Side-chain replacements in a nanobody directed at an Edaphobacter SnoaL-like protein

The target was a SnoaL-like protein from Edaphobacter, with the sequence: MLTNLLIIPTVKAAVEALQNVDRDAWNRLFTPKAVLYDDGSPRDLKRFTQESFGRERFICIDRVANNGFYIEGDFRSDESGTFRAYFNFELNDSGRIVRLDIGKVEDVA

The starting nanobody, numbered sequentially along its chain, was: EVQLVESGGGLVQPGGSLRLSCTTSTSLVDFYFMGWYRQAPGKQRELVASIIGKSLTGYADSMKGRFTISRDNARNTVFLEMNNLTTEDTAVYYCNALRRSRERPRQQYWGQGTQVTVSS

Backbone model:
């Protein structure tokens, strides 16, 4: 199963929403003021959802770190092909996402 | 100085149950995240169960339905109840906490570990 390594319920739900193109489920996981960073630069979360859902997805998730909040795997974009990507989640006490960092994992020489 | 102290490990027969305790030296509200990890000989340390806030619990798929994490704020204690144990559950179990903080890097705390041995 794609999500079998995911322990944190919100993280698992977020990936499932992305994979199933379920924008409503995804949106419910974030706080109203949640922020998104893409390779360290601010990015509009609503626009990310509009641009990415149905067009980008994880192919596998094979590394989990940061107490379950960091996930990494092969990610496929219709525009950019397949690359190594990370998602790193920060939740509030209610388990909603207050910050998400995404980006490409650079190869080590 | 924050300290986490595990207890409740021991030897148990397959099919048995144990309850692990992790008592913190400060209030549990000081922590954003509390979790239990385990490490079997020759394996990497793995997160088994987690709790965020009052009731957001998460479990590794292989533990779901057998393990329960809970917290008692009045006693500064986090528990791991383990049922239907098998020899594959034999490991050192570690309590882990992340301090609630506005700044990064996050402060992380570990207990000394408590041995759980499941033998036929």

All structures and effects on binding described here came from computation, not from measurement.

In the first mutant, replacement of phenylalanine 33 with glycine in CDR1 gave a predicted loss of binding. The ring had rested against target Asn67 and Phe69, whereas glycine, lacking a side chain, only grazed Asn67. Binder Tyr32 and Tyr37 added contacts, but more distant ones with target Ile7, Pro9 and Lys12 disappeared, suggesting that the ring also helped seat the nanobody.

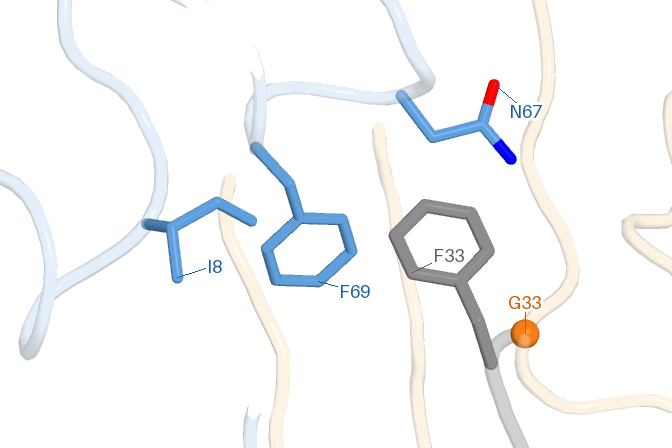
Phenylalanine 33 (gray) to glycine (orange), with target Ile8, Asn67 and Phe69 in blue. Throughout, dashed lines are the polar contacts of just the one model drawn; the description keeps to bonds found in a majority of the models.

Changing tyrosine 59 to tryptophan in CDR2 and arginine 106 to histidine in CDR3 produced a large predicted loss. Either aromatic residue at position 59 only brushed target Ile7. Binder Arg106 had no steady partner, His106 scarcely reached target Glu90, and binder Arg100 gained a hydrogen bond to the backbone of target Leu91. These contacts did not explain the loss.

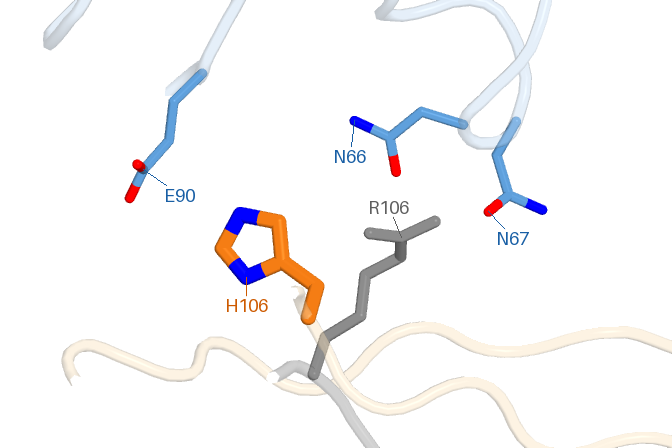
Arginine 106 to histidine, with target Asn66, Asn67 and Glu90.

A mutant combining tyrosine 32 to tryptophan in CDR1 with arginine 104 to lysine in CDR3 was expected to be a weaker binder. Tryptophan still lay against target Phe69 and Leu91 and also reached Asp93, but lacked the tyrosine's hydrogen bond to the Leu91 backbone. Lysine preserved the salt bridge to target Glu90. The missing hydrogen bond was a plausible cause, although neither replacement was tested alone.

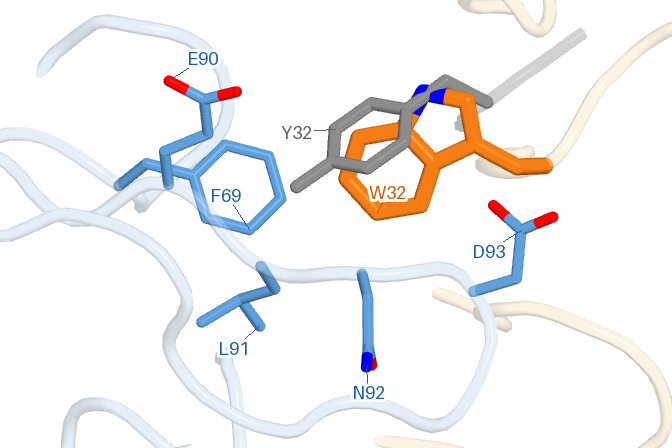
Tyrosine 32 to tryptophan, with target Phe69, Leu91 and Asp93.

A large predicted loss followed when isoleucine 52 to threonine in CDR2 was paired with leucine 98 to tyrosine in CDR3. The original side chains had contacted target Phe69 and Asn67, respectively. The mutant could not be placed reliably on the target, so its contacts were unknown. Added polarity beside the aromatic ring, extra bulk beside the asparagine, or both may have been responsible.

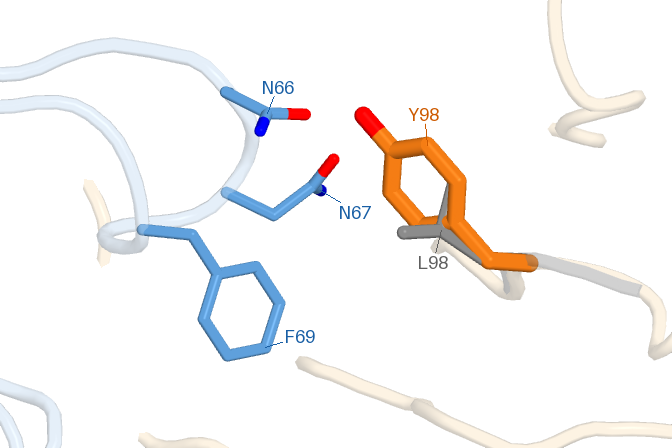
Leucine 98 to tyrosine, overlaid on the earlier design's pose, with target Asn66, Asn67 and Phe69.

With tyrosine 32 changed to glutamine and isoleucine 52 to serine, the nanobody was expected to be a much weaker binder. No dependable bound arrangement emerged. Both original residues had leaned on target Phe69, and two smaller, polar side chains probably covered that hydrophobic surface poorly.

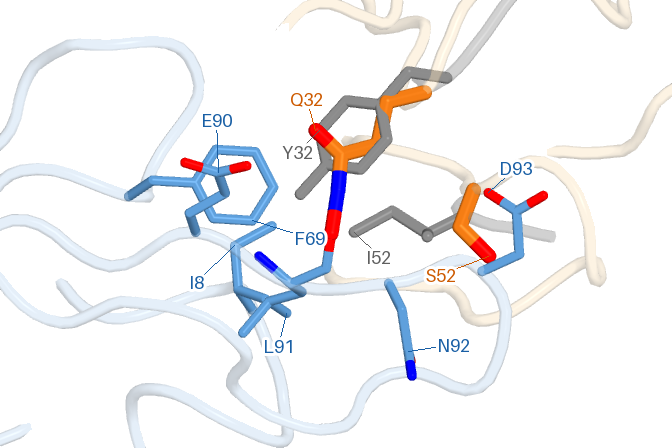
Tyrosine 32 to glutamine and isoleucine 52 to serine, with target Ile8, Phe69 and Leu91.

Changing asparagine 96 to leucine in CDR3 left predicted binding about the same. A hydrogen bond to target Asn67 gave way to a faint contact, and binder Leu98 also lost its packing there, while binder Tyr32 gained contact with target Asn92. That hydrogen bond therefore seemed dispensable. The starting nanobody remained the best design so far.

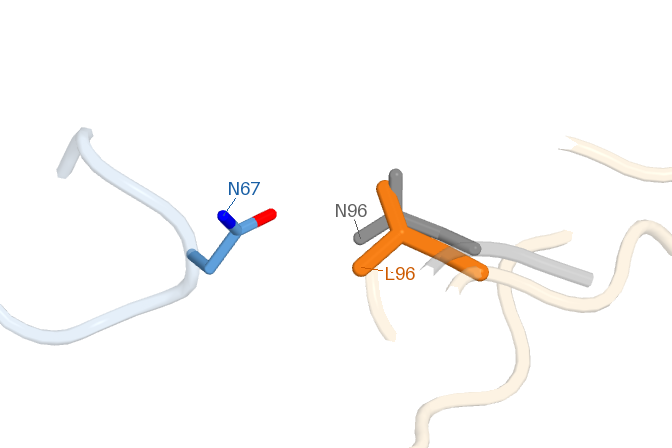
Asparagine 96 to leucine, with target Asn67.

Changing isoleucine 52 to valine brought a predicted gain. Isoleucine had engaged only target Phe69, whereas valine nestled against Ile8, Phe69 and Leu91. Nearby, the backbone of binder Lys54 formed a hydrogen bond with that of target Asp93. Being one carbon smaller but still hydrophobic, valine may have let CDR2 settle closer. This mutant became the best design so far and the basis for further replacements.

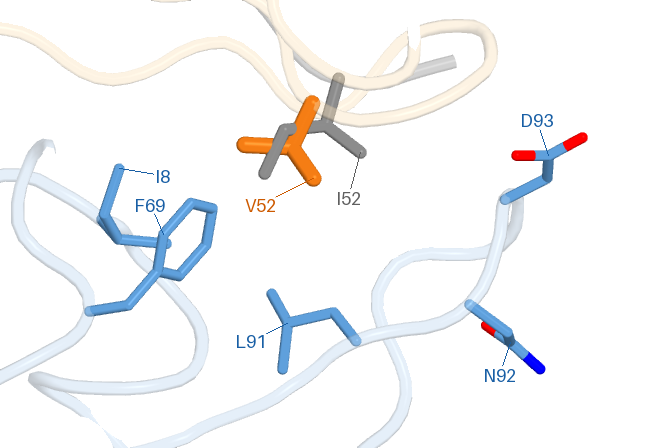
Isoleucine 52 to valine, with target Ile8, Phe69, Leu91 and Asp93.

The next mutant, leucine 56 to tryptophan in CDR2, was expected to be a much weaker binder than the Val52 design. Tryptophan kept leucine's contact with target Pro9, reached Ser94 and Gly95, and hydrogen-bonded to Thr10. However, binder Val52 lost its contact with target Ile8, and the backbone bond to target Asp93 disappeared. The bulky ring apparently made its new contacts at the expense of the loop's fit.

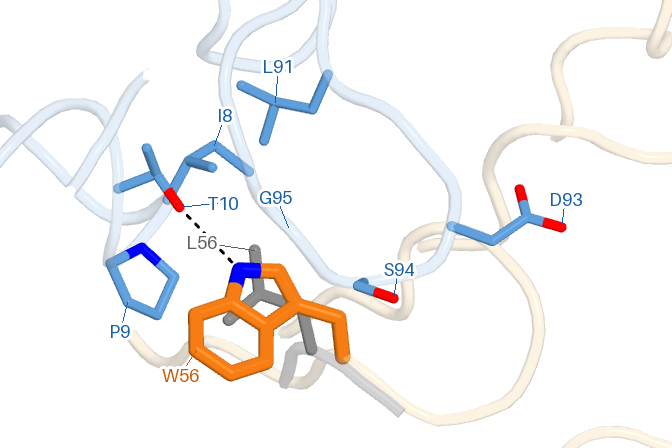
Leucine 56 to tryptophan, with target Pro9, Thr10, Ser94 and Gly95.

Valine 52 to threonine, together with arginine 100 to threonine in CDR3, caused a large predicted loss. The position of the bound mutant was uncertain. Threonine resembles valine in shape but introduced a hydroxyl at a site that had faced hydrophobic residues, and at position 100 it could not reproduce the salt bridge to target Asp93. Either change could have contributed.

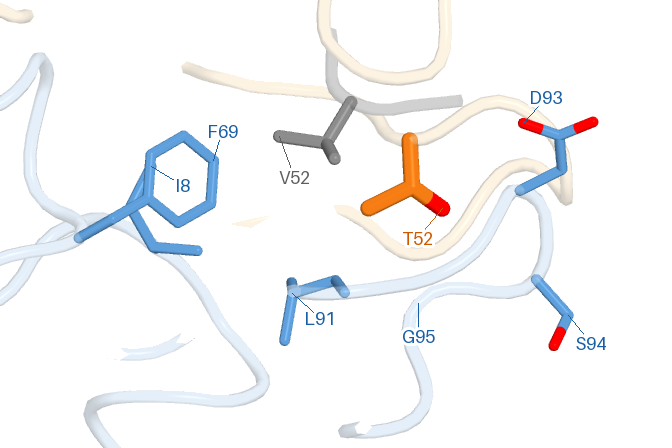
Valine 52 to threonine, with target Ile8, Phe69 and Leu91.

For arginine 100 to isoleucine alone, the result was a predicted loss. The salt bridge to target Asp93 vanished, and isoleucine found no lasting partner. Binder Lys54 also lost its backbone bond to Asp93, and binder Asp61 its salt bridge to target Lys12. A long, positive side chain seemed better suited to this acidic part of the target.

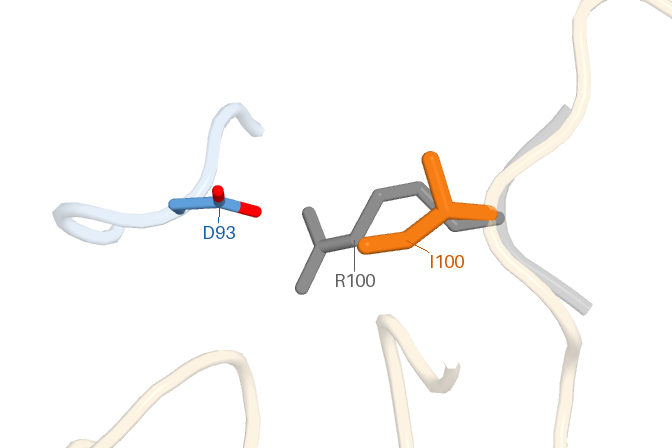
Arginine 100 to isoleucine, with target Asp93.

Changing tyrosine 32 to methionine was expected to give a weaker binder. Methionine only skimmed target Leu91 and Asp93, replacing neither the ring's packing against Phe69 and Leu91 nor the hydrogen bond to the Leu91 backbone. The backbone bond made by binder Lys54 was lost too. Hydrophobicity alone thus appeared insufficient at position 32.

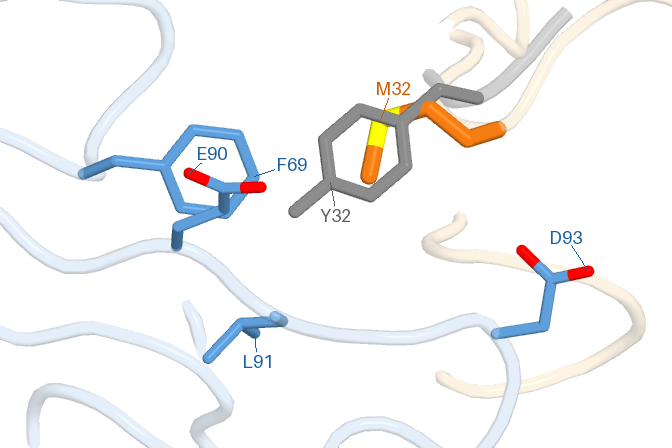
Tyrosine 32 to methionine, with target Phe69, Glu90, Leu91 and Asp93.

Phenylalanine 31 to leucine in CDR1, combined with arginine 106 to phenylalanine, yielded a predicted gain. Neither residue at position 31 made steady contact with the target. Binder Arg106, which in the Val52 design formed a salt bridge with target Glu90, gave way to a ring lying against that glutamate. Binder Arg100 switched its salt bridge from target Asp93 to Glu90 and hydrogen-bonded to the Leu91 backbone. This rearrangement may have outweighed possible repulsion as binder Arg104 came close to target Arg99. The two replacements were not separated, and both were carried forward with Val52.

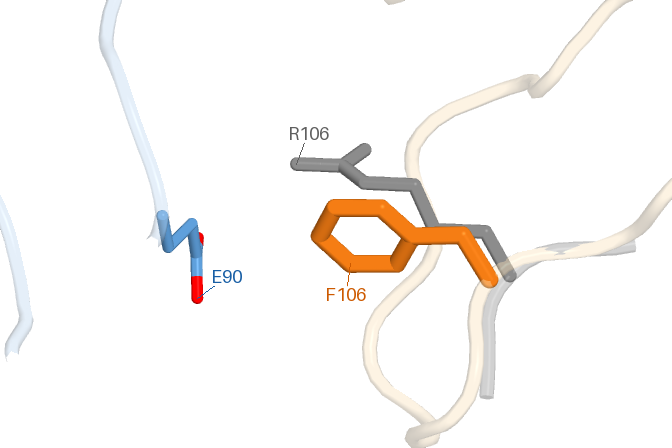
Arginine 106 to phenylalanine, with target Glu90.

Serine 101 to glycine and arginine 102 to proline, both in CDR3, made no appreciable difference to predicted binding. Neither position engaged the target consistently before or after, which may explain the tolerance of residues that alter backbone flexibility. Binder Arg104 gained packing against target Arg99, but the best design so far was retained.

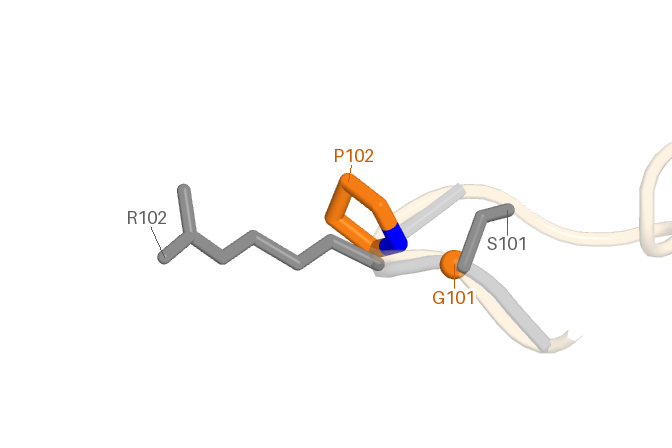
Serine 101 to glycine and arginine 102 to proline, with no target residue near enough to be drawn.

The mutant carrying tyrosine 32 to aspartate and leucine 98 to asparagine showed a large predicted loss. It had no convincing placement on the target. Short, polar side chains had replaced those covering target Phe69, Leu91 and Asn67, and the aspartate may also have been repelled by target Glu90 and Asp93.

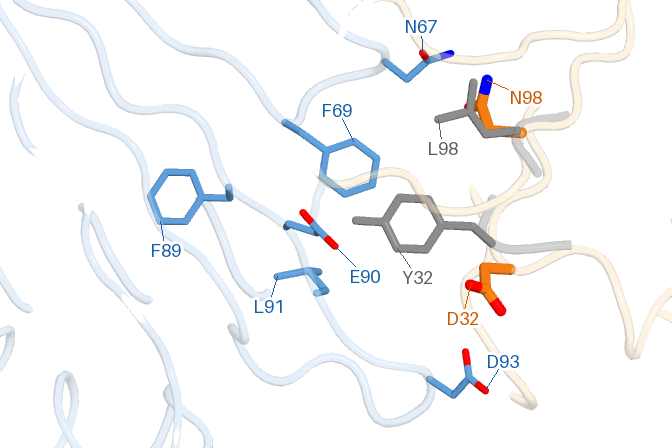
Tyrosine 32 to aspartate and leucine 98 to asparagine, overlaid on the earlier design's pose, with target Asn67, Phe69, Glu90, Leu91 and Asp93.

When glycine 53 was changed to glutamine and leucine 56 to alanine, both in CDR2, a much weaker binder was expected. Glutamine pressed against target Asp93, which glycine had hardly reached, but alanine kept only a trace of the contact with target Pro9. Binder Val52 again lost its hold on target Ile8, suggesting that one or both replacements disturbed the seating of the loop.

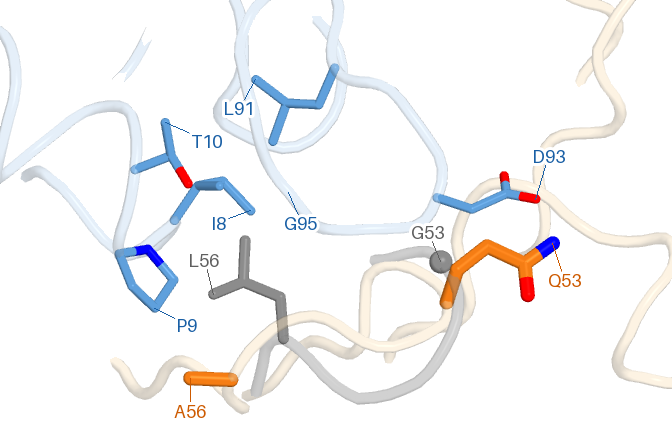
Glycine 53 to glutamine and leucine 56 to alanine, with target Ile8, Pro9 and Asp93.

Threonine 57 to isoleucine in CDR2, with asparagine 96 to lysine, led to a predicted gain. Position 57 stayed in marginal contact with target Pro9. Lysine kept a hydrogen bond to target Asn67 and also lay against it, although binder Gln108 lost its own bond to that residue. Binder Lys54 added packing against target Asp93. The extra packing may have helped, but the gain could not be assigned to either replacement. Both were kept.

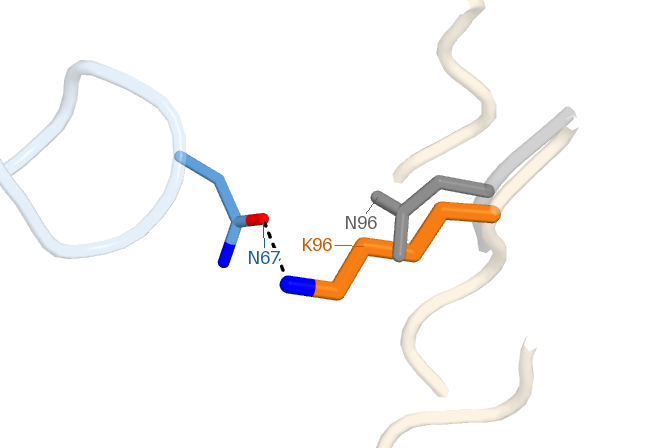
Asparagine 96 to lysine, with target Asn67.

This mutant was the best design overall. It differed from the start at Leu31, Val52, Ile57, Lys96 and Phe106, had a confidently modelled interface, and was expected to be a much stronger binder than the starting nanobody. Its sequence was: EVQLVESGGGLVQPGGSLRLSCTTSTSLVDLYFMGWYRQAPGKQRELVASIVGKSLIGYADSMKGRFTISRDNARNTVFLEMNNLTTEDTAVYYCKALRRSRERPFQQYWGQGTQVTVSS

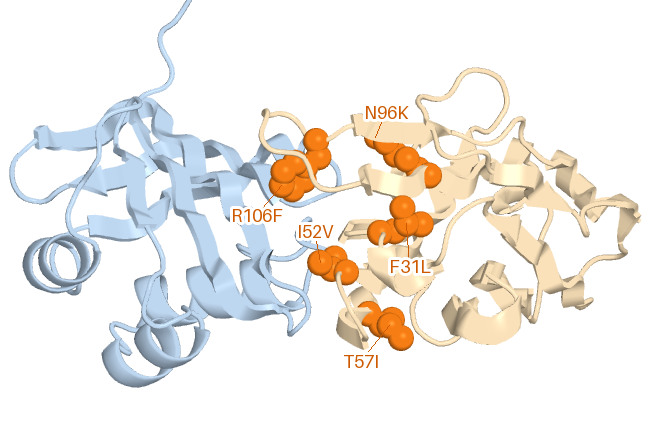
The final complex, with the target in pale blue, the binder in pale orange and the side chains that differ from the start as orange spheres.

Overall, the predictions favored close hydrophobic coverage of target Ile8, Phe69 and Leu91. On the binder, this meant tyrosine at position 32 for its ring and its hydrogen bond to the target backbone, phenylalanine at 33, and a compact, nonpolar valine at 52. Binder Leu56 covered target Pro9, while framework Leu47 and Ala60 met target Ile7. Around this core, target Asn67 was served by hydrogen bonds from binder Tyr37 and Lys96 and by packing from Leu98. Target Glu90 was matched by positive side chains at binder positions 100 and 104 and a ring at 106, and target Asp93 by the backbone of binder Lys54. The predictions argued against replacing binder Tyr32, removing the ring at 33 or the charge at 100, and placing tryptophan at 56. Less certainly, because these came only in pairs, they also disfavored polar residues at 52 or 98, Gln53 with Ala56, and Trp59 with His106.